Q: How can an antibody grip a surface that mixes positively charged arginines, exposed hydrophobic side chains and a loop of accessible backbone?

A: It needs acidic partners, nonpolar surfaces and hydrogen bonds, each in its place. That is the problem posed by this site on a response regulator transcription factor from the Enterobacter cloacae complex. All structures and binding effects here are computed estimates, untested by experiment.

Q: The target sequence is: AQIREILISESAWEEMTCLFAPSLIEATNNFLEQQRIFELCKSYHALTRREKQIFKLAINGLQNKQIASELGISEITVKVHRRRVMDKMQVRTLADLVHAAGTLQIGKSHCPPRKNY

The starting antibody Fv is: VH: DVQLQESGPSLVKPSQTLSLTCSVTGDSITRNSWSWIRKFPGNRLEYMGYVSSSGYADYNPSLKSRISITRDTSKNQYYLDLNSVTTEDTATYYCANNTGDYWGQGTLVTVSA VL: DIVLTQSPATLSVTPGNSVSLSCRASQSIDNLLHWYQQKSHESPRLLIKAASELESGIPSRFSGSGSGTDFTLSINSVETEDFGMYFCQQILDDIRTFGGGTKLEIK

A model of the two together, with the target as the first chain:
């Protein structure tokens, strides 16, 4: 627990030069993270209205039967929509889908609403 | 066994509200999703909308804001209200569970002056 | 909207022969298609769920196949009780749509 704080606190003087070098690496990582967030946001906006509903319920831990009951549709319909969500978001597991959702929420810019044209 | 029966007027004047009741026996309406479907002259079927077991409702966009589907769980009934009807709303109206394995007998509603 | 196109509009058949009815979707609906039968003065009757699953109580001479956009209802050895209208229904959308129907009539 205390070791993580060593990276920040006590070695501040010894890492002053290292902070300059890591800050160039940090700027590069921020650009790559912004590109990743953009691609995830693009994928999210490619979801249909129903697929976005399924996405939101699934990442909150609802099972297919519970989603079907909440939305008033059949469980087989939920399974198809869920599969389409996974395909469009380019993930294979619920865990990966939850990670994608966290990235969309944790990034510096939330995924903005789709622009009206 | 589950049984559904439609009831309501067989004649409605243009611009009025068409109100139908579906009475359900053999199951609680809180255990299923329930829909309204209509069959126009010429054998075209149109799915109008549904109400879910939790009370969520969704409607055919072609009916826009003039449709409402509601329920009364104490009477085990659900309802169709279709506002501002025209002669184009003349059809046989069916209630059904949303899985489609139980249907009412259908009720013909004519919209004319 | 997902449009379902059924063909032919009318199919005349002698009892004992086999027939196939077509339903084509305007976009992929995976296997999310139901088939209904409706005889004169009766309510629709669910025959096939999810493209190929025979509903309980439906005779085994009925079968369904297809996925994506092209679907088929087959009736082996048509019986006189089978004449009537047949409708496909997509269940991908929360607001479902029906095909225009195929009338199966005696030749």
């Amino acid at each position: 627990a205390q070791i993580r704080e060593i990276l920040i606190s006590e070695s501040a003087w010894e890492e002053m030069t290292c902070l300059f070098a890591p800050s160039l690496i940090e700027a590069t990582n921020n650009f790559l993270e912004q590109q990743r967030i953009f691609e995830l946001c693009k994928s999210y906006h490619a979801l249909t209205r129903r697929e976005k509903q399924i996405f939101k319920l699934a990442i909150n831990g609802l099972q297919n039967k519970q989603i079907a009951s909440e939305l008033g549709i059949s469980e087989i319909t939920v399974k198809v929509h869920r599969r389409r969500v996974m395909d469009k978001m380019q993930v294979r597991t619920l865990a990966d889908l939850v990670h994608a959702a966290g990235t969309l929420q944790i990034g510096k810019s939330h995924c903005p609403p789709r622009k009206n044209y | 066994d589950v049984q559904l029966q439609e009831s309501g007027p067989s004649l409605v004047k243009p611009s009025q509200t068409l109100s139908l009741t579906c009475s359900v026996t053999g199951d609680s309406i809180t255990r299923n999703s329930w829909s309204w479907i209509r069959k126009f002259p010429g054998n075209r079927l149109e799915y109008m909308g549904y109400v879910s077991s939790s009370g969520y409702a969704d409607y055919n966009p072609s009916l826009k804001s003039r449709i409402s589907i509601t329920r009364d769980t104490s009477k085990n009934q659900y309802y169709l209200d279709l506002n501002s009807v025209t002669t184009e709303d003349t059809a046989t109206y069916y209630c059904a569970n949303n899985t489609g394995d139980y249907w009412g007998q259908g009720t013909l509603v004519t919209v004319s002056a | 909207d997902i449009v379902l196109t059924q063909s032919p509009a009318t199919l005349s058949v002698t009892p004992g022969n086999s027939v196939s009815l077509s339903c084509r979707a305007s976009q992929s609906i995976d296997n999310l298609l139901h088939w209904y039968q409706q005889k004169s003065h009766e309510s629709p009757r669910l025959l096939i769920k999810a493209a190929s699953e025979l509903e309980s109580g439906i005779p085994s001479r009925f079968s369904g196949s297809g996925s994506g956009t092209d679907f088929t209802l087959s009736i082996n050895s048509v019986e006189t009780e089978d004449f009537g209208m047949y409708f496909c229904q997509q269940i991908l959308d929360d607001i479902r749509t029906f095909g225009g129907g195929t009338k199966l009539e005696i030749k």

Numbering runs sequentially along each chain. Binder residues are marked heavy or light, and unmarked residues are the target's. The best design so far is the parent. What does light Asp94Phe do in the first round?

A: It is predicted to bind worse. The CDR-L3 aspartate forms salt bridges with Arg49 and Arg50, which phenylalanine cannot. Losing them may explain why the variant has no reliable modeled placement.

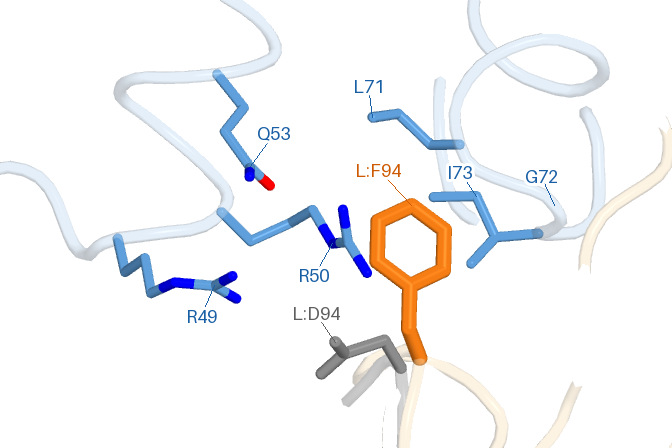
Light Asp94Phe overlaid on the parent's pose near Arg49 and Arg50, with the old side chain gray, the new one orange and target residues blue. In every panel, a dashed line is a polar contact in that particular model; the text follows the consensus of the predictions, so the two can differ.

Q: What about heavy Tyr50Phe + heavy Ser53Ala + light Ser28Val?

A: The combination underperforms in silico. In the parent's CDR-H2, heavy Tyr50 hydrogen-bonds to Arg50 and the Leu71 backbone, and heavy Ser53 to Ser69. Light Ser28 in CDR-L1 binds Arg84 through its backbone. All three hydroxyls go and the pose becomes uncertain, so no single mutation can be blamed.

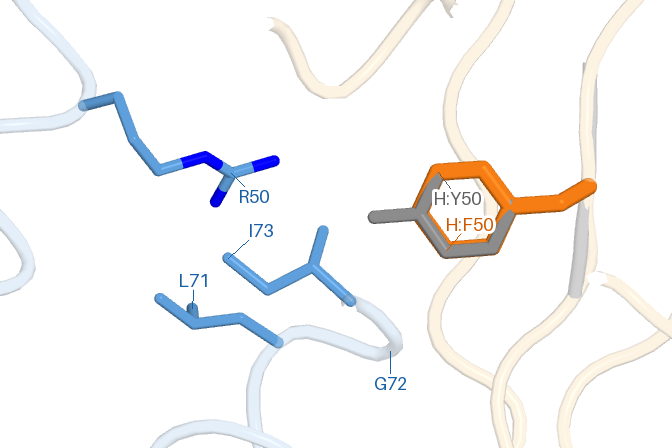
Heavy Tyr50Phe overlaid on the parent's pose beside Arg50, Leu71 and Gly72.

Q: And heavy Asp58Glu + light Arg96Tyr?

A: This pair is predicted to bind far better and becomes the parent. Heavy Glu58 in CDR-H2 keeps the Arg49 salt bridge, though in this model it drops the one to Arg50. In CDR-L3, an arginine with no stable contact gives way to a tyrosine resting against Ile73. Adding nonpolar contact while removing positive charge near a basic site plausibly helps, but neither mutation is tested alone.

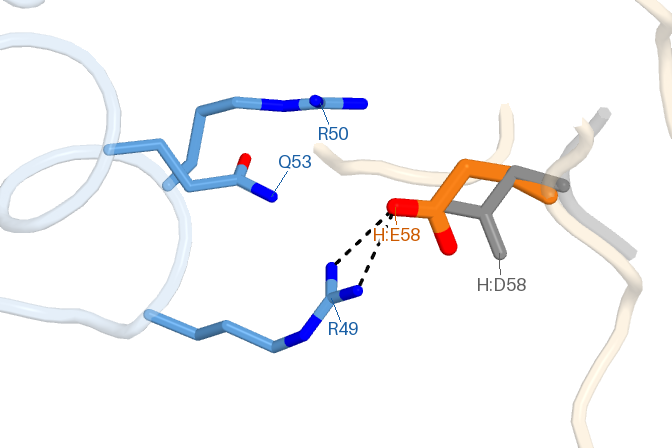
Heavy Asp58Glu with Arg49, Arg50 and Gln53.

Q: How does heavy Ser54Gly + heavy Asp101Pro + light Asn31Tyr fare?

A: It outperforms the parent in silico and replaces it. Light Tyr31 in CDR-L1 covers Ile76 and Val80, where asparagine only grazes Val80. Heavy position 54 loses a faint touch on Glu70, and heavy position 101 in CDR-H3 has no lasting contact either way. Elsewhere, heavy Thr99 now meets Ile73 and Ser74, and the light Asp94 backbone bonds to Arg50. The credit cannot be divided.

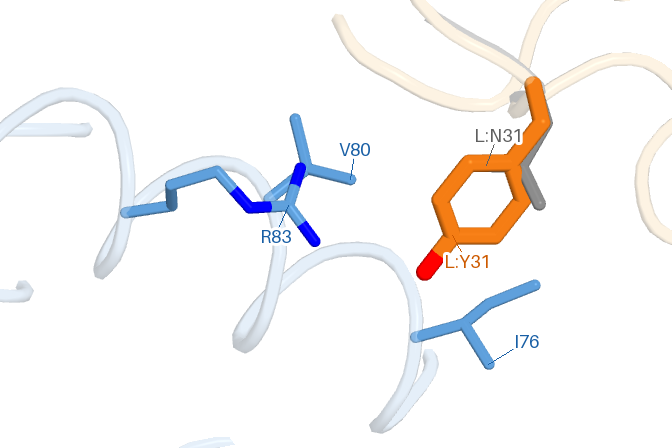
Light Asn31Tyr with Ile76, Val80 and Arg83.

Q: What happens with light Leu32Ala?

A: It is predicted to be strongly deleterious. This CDR-L1 leucine lies across Ile76, Thr77 and Val80, whereas alanine just reaches Val80. Light Ala50 and light Leu92 pick up contacts there, but apparently cannot replace its hydrophobic bulk. The light Asp94 backbone bond to Arg50 also disappears.

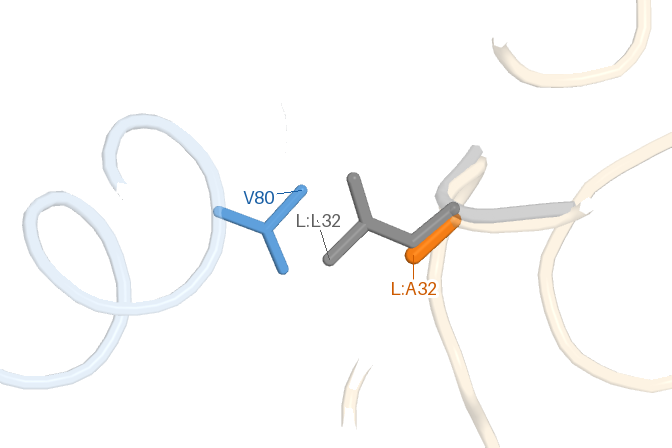
Light Leu32Ala near Val80, with the parent overlaid on the new pose.

Q: And light Tyr31Arg?

A: The predicted effect is neutral, and the parent stays. Arginine gives up the tyrosine's contacts with Ile76 and Val80 and settles on no others. Those contacts therefore seem dispensable, which cautions against crediting them with the previous gain.

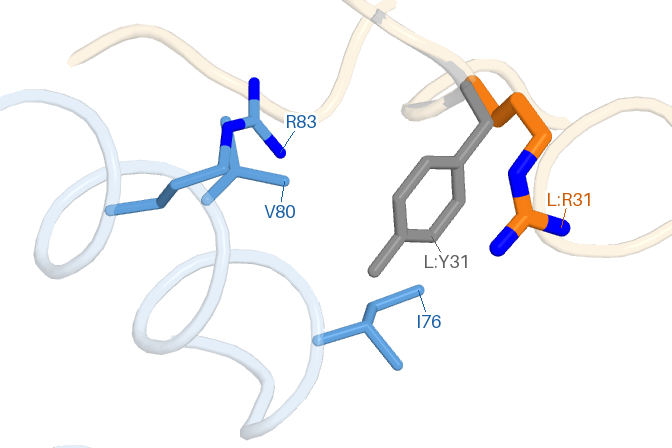
Light Tyr31Arg with Ile76, Val80 and Arg83.

Q: What comes of heavy Ser53Tyr + light Leu92Thr?

A: Predicted binding is far worse, with no dependable pose. Heavy Ser53 bonds to both the side chain and backbone of Ser69, a close fit that tyrosine might crowd. Light Leu92 in CDR-L3 leans on His81 and bonds to it through its backbone, and also touches Arg84; threonine offers less nonpolar surface. Either mutation could be responsible.

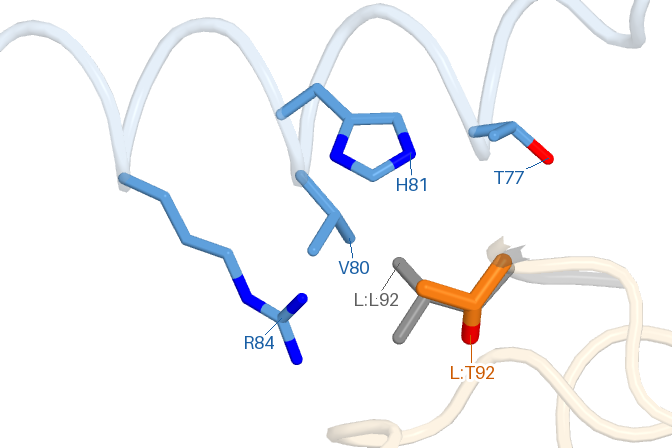
Light Leu92Thr with Thr77, Val80, His81 and Arg84.

Q: What does light Asp93Gly do?

A: It is predicted to be beneficial and is carried forward. This CDR-L3 aspartate has no persistent target contact, and glycine merely brushes Arg50, so contacts hardly explain the gain. Glycine's backbone freedom might help the neighboring light Asp94 settle.

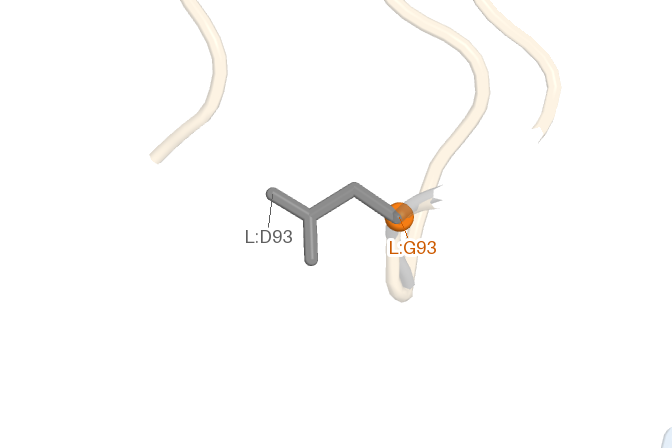
Light Asp93Gly, with no target residue close enough to be drawn.

Q: And light Tyr96Trp?

A: The variant underperforms in silico. In the current parent, the tyrosine touches Ile73 and hydrogen-bonds to Thr77 and the Ser74 backbone. Tryptophan keeps only the Ile73 contact, suggesting that the hydroxyl matters more than a larger ring.

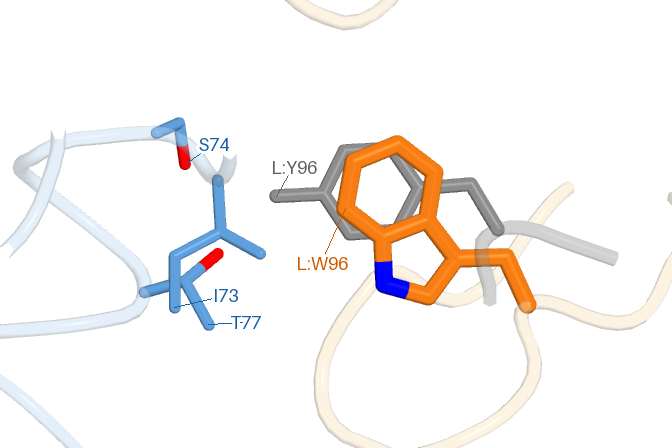
Light Tyr96Trp with Ile73, Ser74 and Thr77.

Q: How about heavy Ser52Arg + heavy Tyr56Phe + light Ile29Arg?

A: Together they are predicted to be severely deleterious. In the parent's CDR-H2, heavy Ser52 bonds to the Glu70 backbone, while heavy Tyr56 bonds to Gln53 and lies against Leu71. Light Ile29 in CDR-L1 skims Arg84. The variant cannot be placed reliably, perhaps because it loses two hydroxyls and brings two bulky positive charges toward a basic surface.

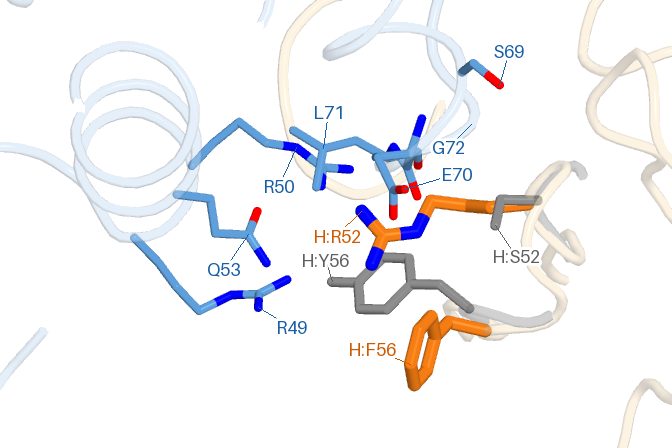
Heavy Ser52Arg + heavy Tyr56Phe overlaid on the parent's pose near Gln53, Glu70 and Leu71.

Q: What of heavy Tyr56Phe + light Tyr31Glu + light Leu92Ile?

A: This set is predicted to bind worse. Heavy Phe56 loses the Gln53 bond and sits only loosely by Leu71. Light Glu31 scarcely meets Ile76 and Val80, and light Ile91 loses its Ile76 contact, while light Ile92 preserves the His81 interactions. Since light position 31 tolerates arginine, the missing heavy Tyr56 hydroxyl is a reasonable but unproven suspect.

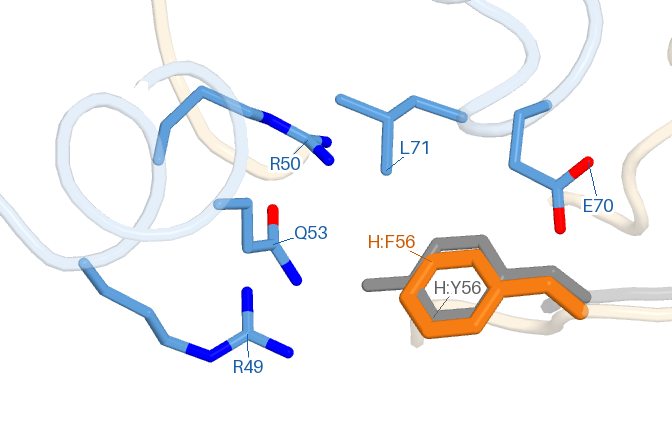
Heavy Tyr56Phe with Arg50, Gln53 and Leu71.

Q: And heavy Tyr50Ala + heavy Asn98Lys + light Leu32Val?

A: It underperforms by a wide margin in silico. Heavy Ala50 loses the tyrosine's hydrogen bonds and its cover over Leu71 and Gly72, while heavy Ser33 and heavy Ser52 also let go of the target. Heavy Lys98 in CDR-H3 retains the Gly72 backbone bond but puts positive charge near Arg50. Light Val32 keeps the leucine's partners, so the heavy mutations look the likelier causes.

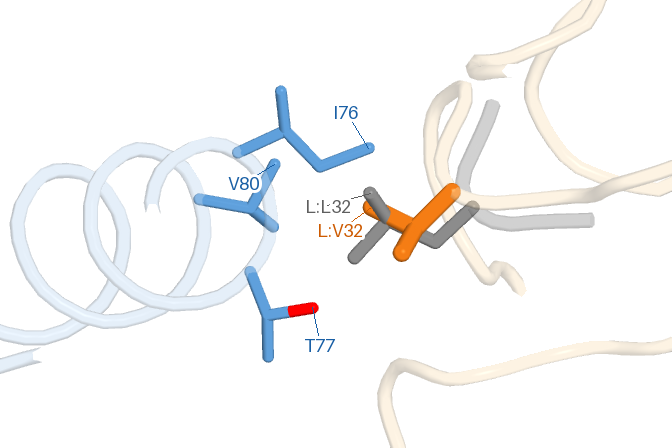
Light Leu32Val with Ile76, Thr77 and Val80.

Q: What follows from heavy Tyr50Phe + heavy Thr99Asn?

A: Predicted binding is essentially unchanged, and the parent is kept. Heavy Phe50 still covers Leu71 and Gly72 but loses its hydrogen bonds, and heavy Ser52 loses its bond to Glu70. Heavy Asn99 in CDR-H3 keeps the Ile73 and Ser74 contacts and adds bonds to the Gly72 and Ser74 backbone. Gains may offset losses, or the ring at heavy position 50 may matter more than its hydroxyl.

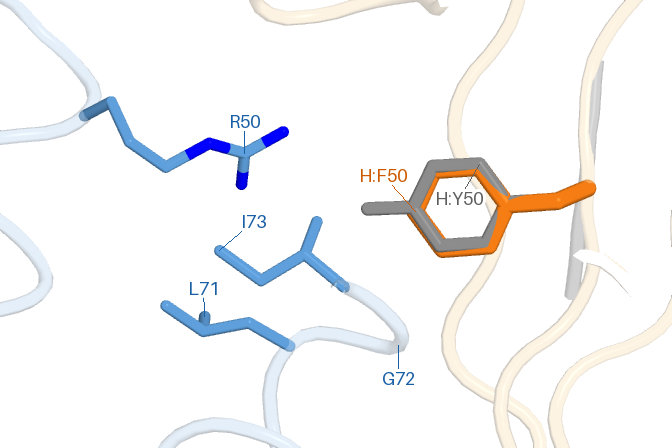
Heavy Tyr50Phe with Arg50, Leu71, Gly72 and Ile73.

Q: How does heavy Tyr56Glu + light Asp30Thr + light Ile91Gln do?

A: It is predicted to bind much worse. Heavy Glu56 abandons Gln53 and Leu71. Light Thr30 in CDR-L1 still touches Val80 but forfeits salt bridges to Arg83 and Arg84. Light Gln91 in CDR-L3 keeps its backbone bond to Thr77 but leaves Ile76. Heavy Ser52, light Asp94 and light Tyr96 lose contacts too, so the damage may be cumulative.

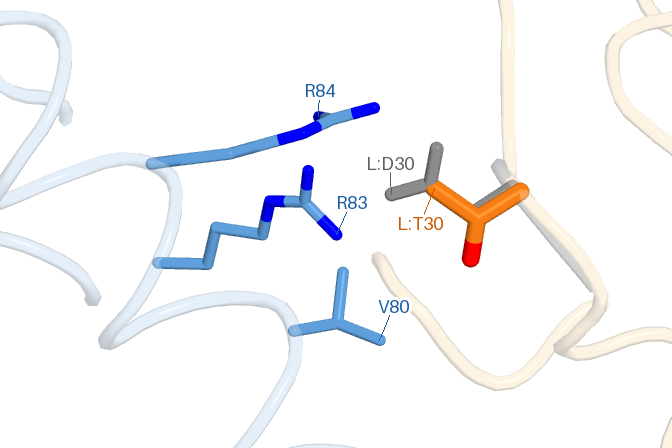
Light Asp30Thr with Val80, Arg83 and Arg84.

Q: And light Glu55Gln?

A: It is predicted to be neutral and is not adopted. Neither residue at this CDR-L2 position engages the target consistently. Heavy Thr99 loses its Ile73 contact at little apparent cost.

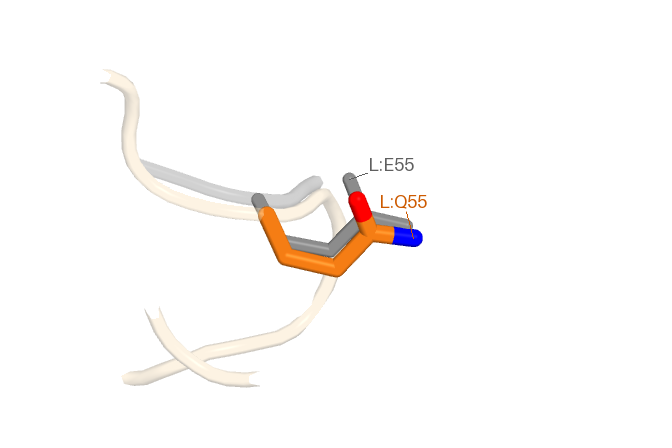
Light Glu55Gln, with no target residue near enough to be shown.

Q: Which design comes out best?

A: The parent made by light Asp93Gly, which also carries heavy Ser54Gly + heavy Asp58Glu + heavy Asp101Pro + light Asn31Tyr + light Arg96Tyr. It is predicted to bind far better than the start, with a confidently modeled interface.

Its sequence is: VH: DVQLQESGPSLVKPSQTLSLTCSVTGDSITRNSWSWIRKFPGNRLEYMGYVSSGGYAEYNPSLKSRISITRDTSKNQYYLDLNSVTTEDTATYYCANNTGPYWGQGTLVTVSA VL: DIVLTQSPATLSVTPGNSVSLSCRASQSIDYLLHWYQQKSHESPRLLIKAASELESGIPSRFSGSGSGTDFTLSINSVETEDFGMYFCQQILGDIYTFGGGTKLEIK

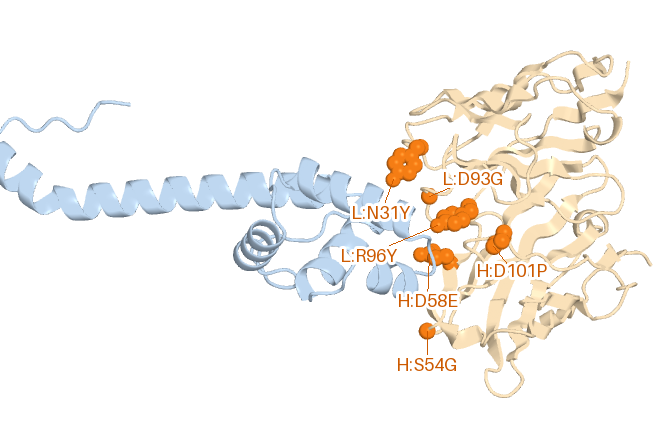
The final complex, with the target pale blue, the binder pale orange and side chains that differ from the start as orange spheres.

Q: What does this target want from a binder?

A: The predictions favor acids facing both arginine pairs: light Asp94 and heavy Glu58 at Arg49 and Arg50, and light Asp30 at Arg83 and Arg84. They favor substantial aliphatic side chains at light positions 32, 91 and 92, along the helix from Ile76 to His81. Around Leu71 and the following loop, they favor aromatics at heavy positions 50 and 56 and tyrosine at light position 96, with small polar residues such as heavy Ser52 and heavy Ser53 bonding to the target's backbone. Light position 93 does better with glycine than aspartate.

The clearest evidence, from single mutations, argues against replacing light Asp94 with a hydrophobe, trimming light Leu32 to alanine or swapping light Tyr96 for tryptophan. Combined mutations suggest, less firmly, avoiding bulk at heavy positions 52 and 53 and new positive charge close to the target's arginines.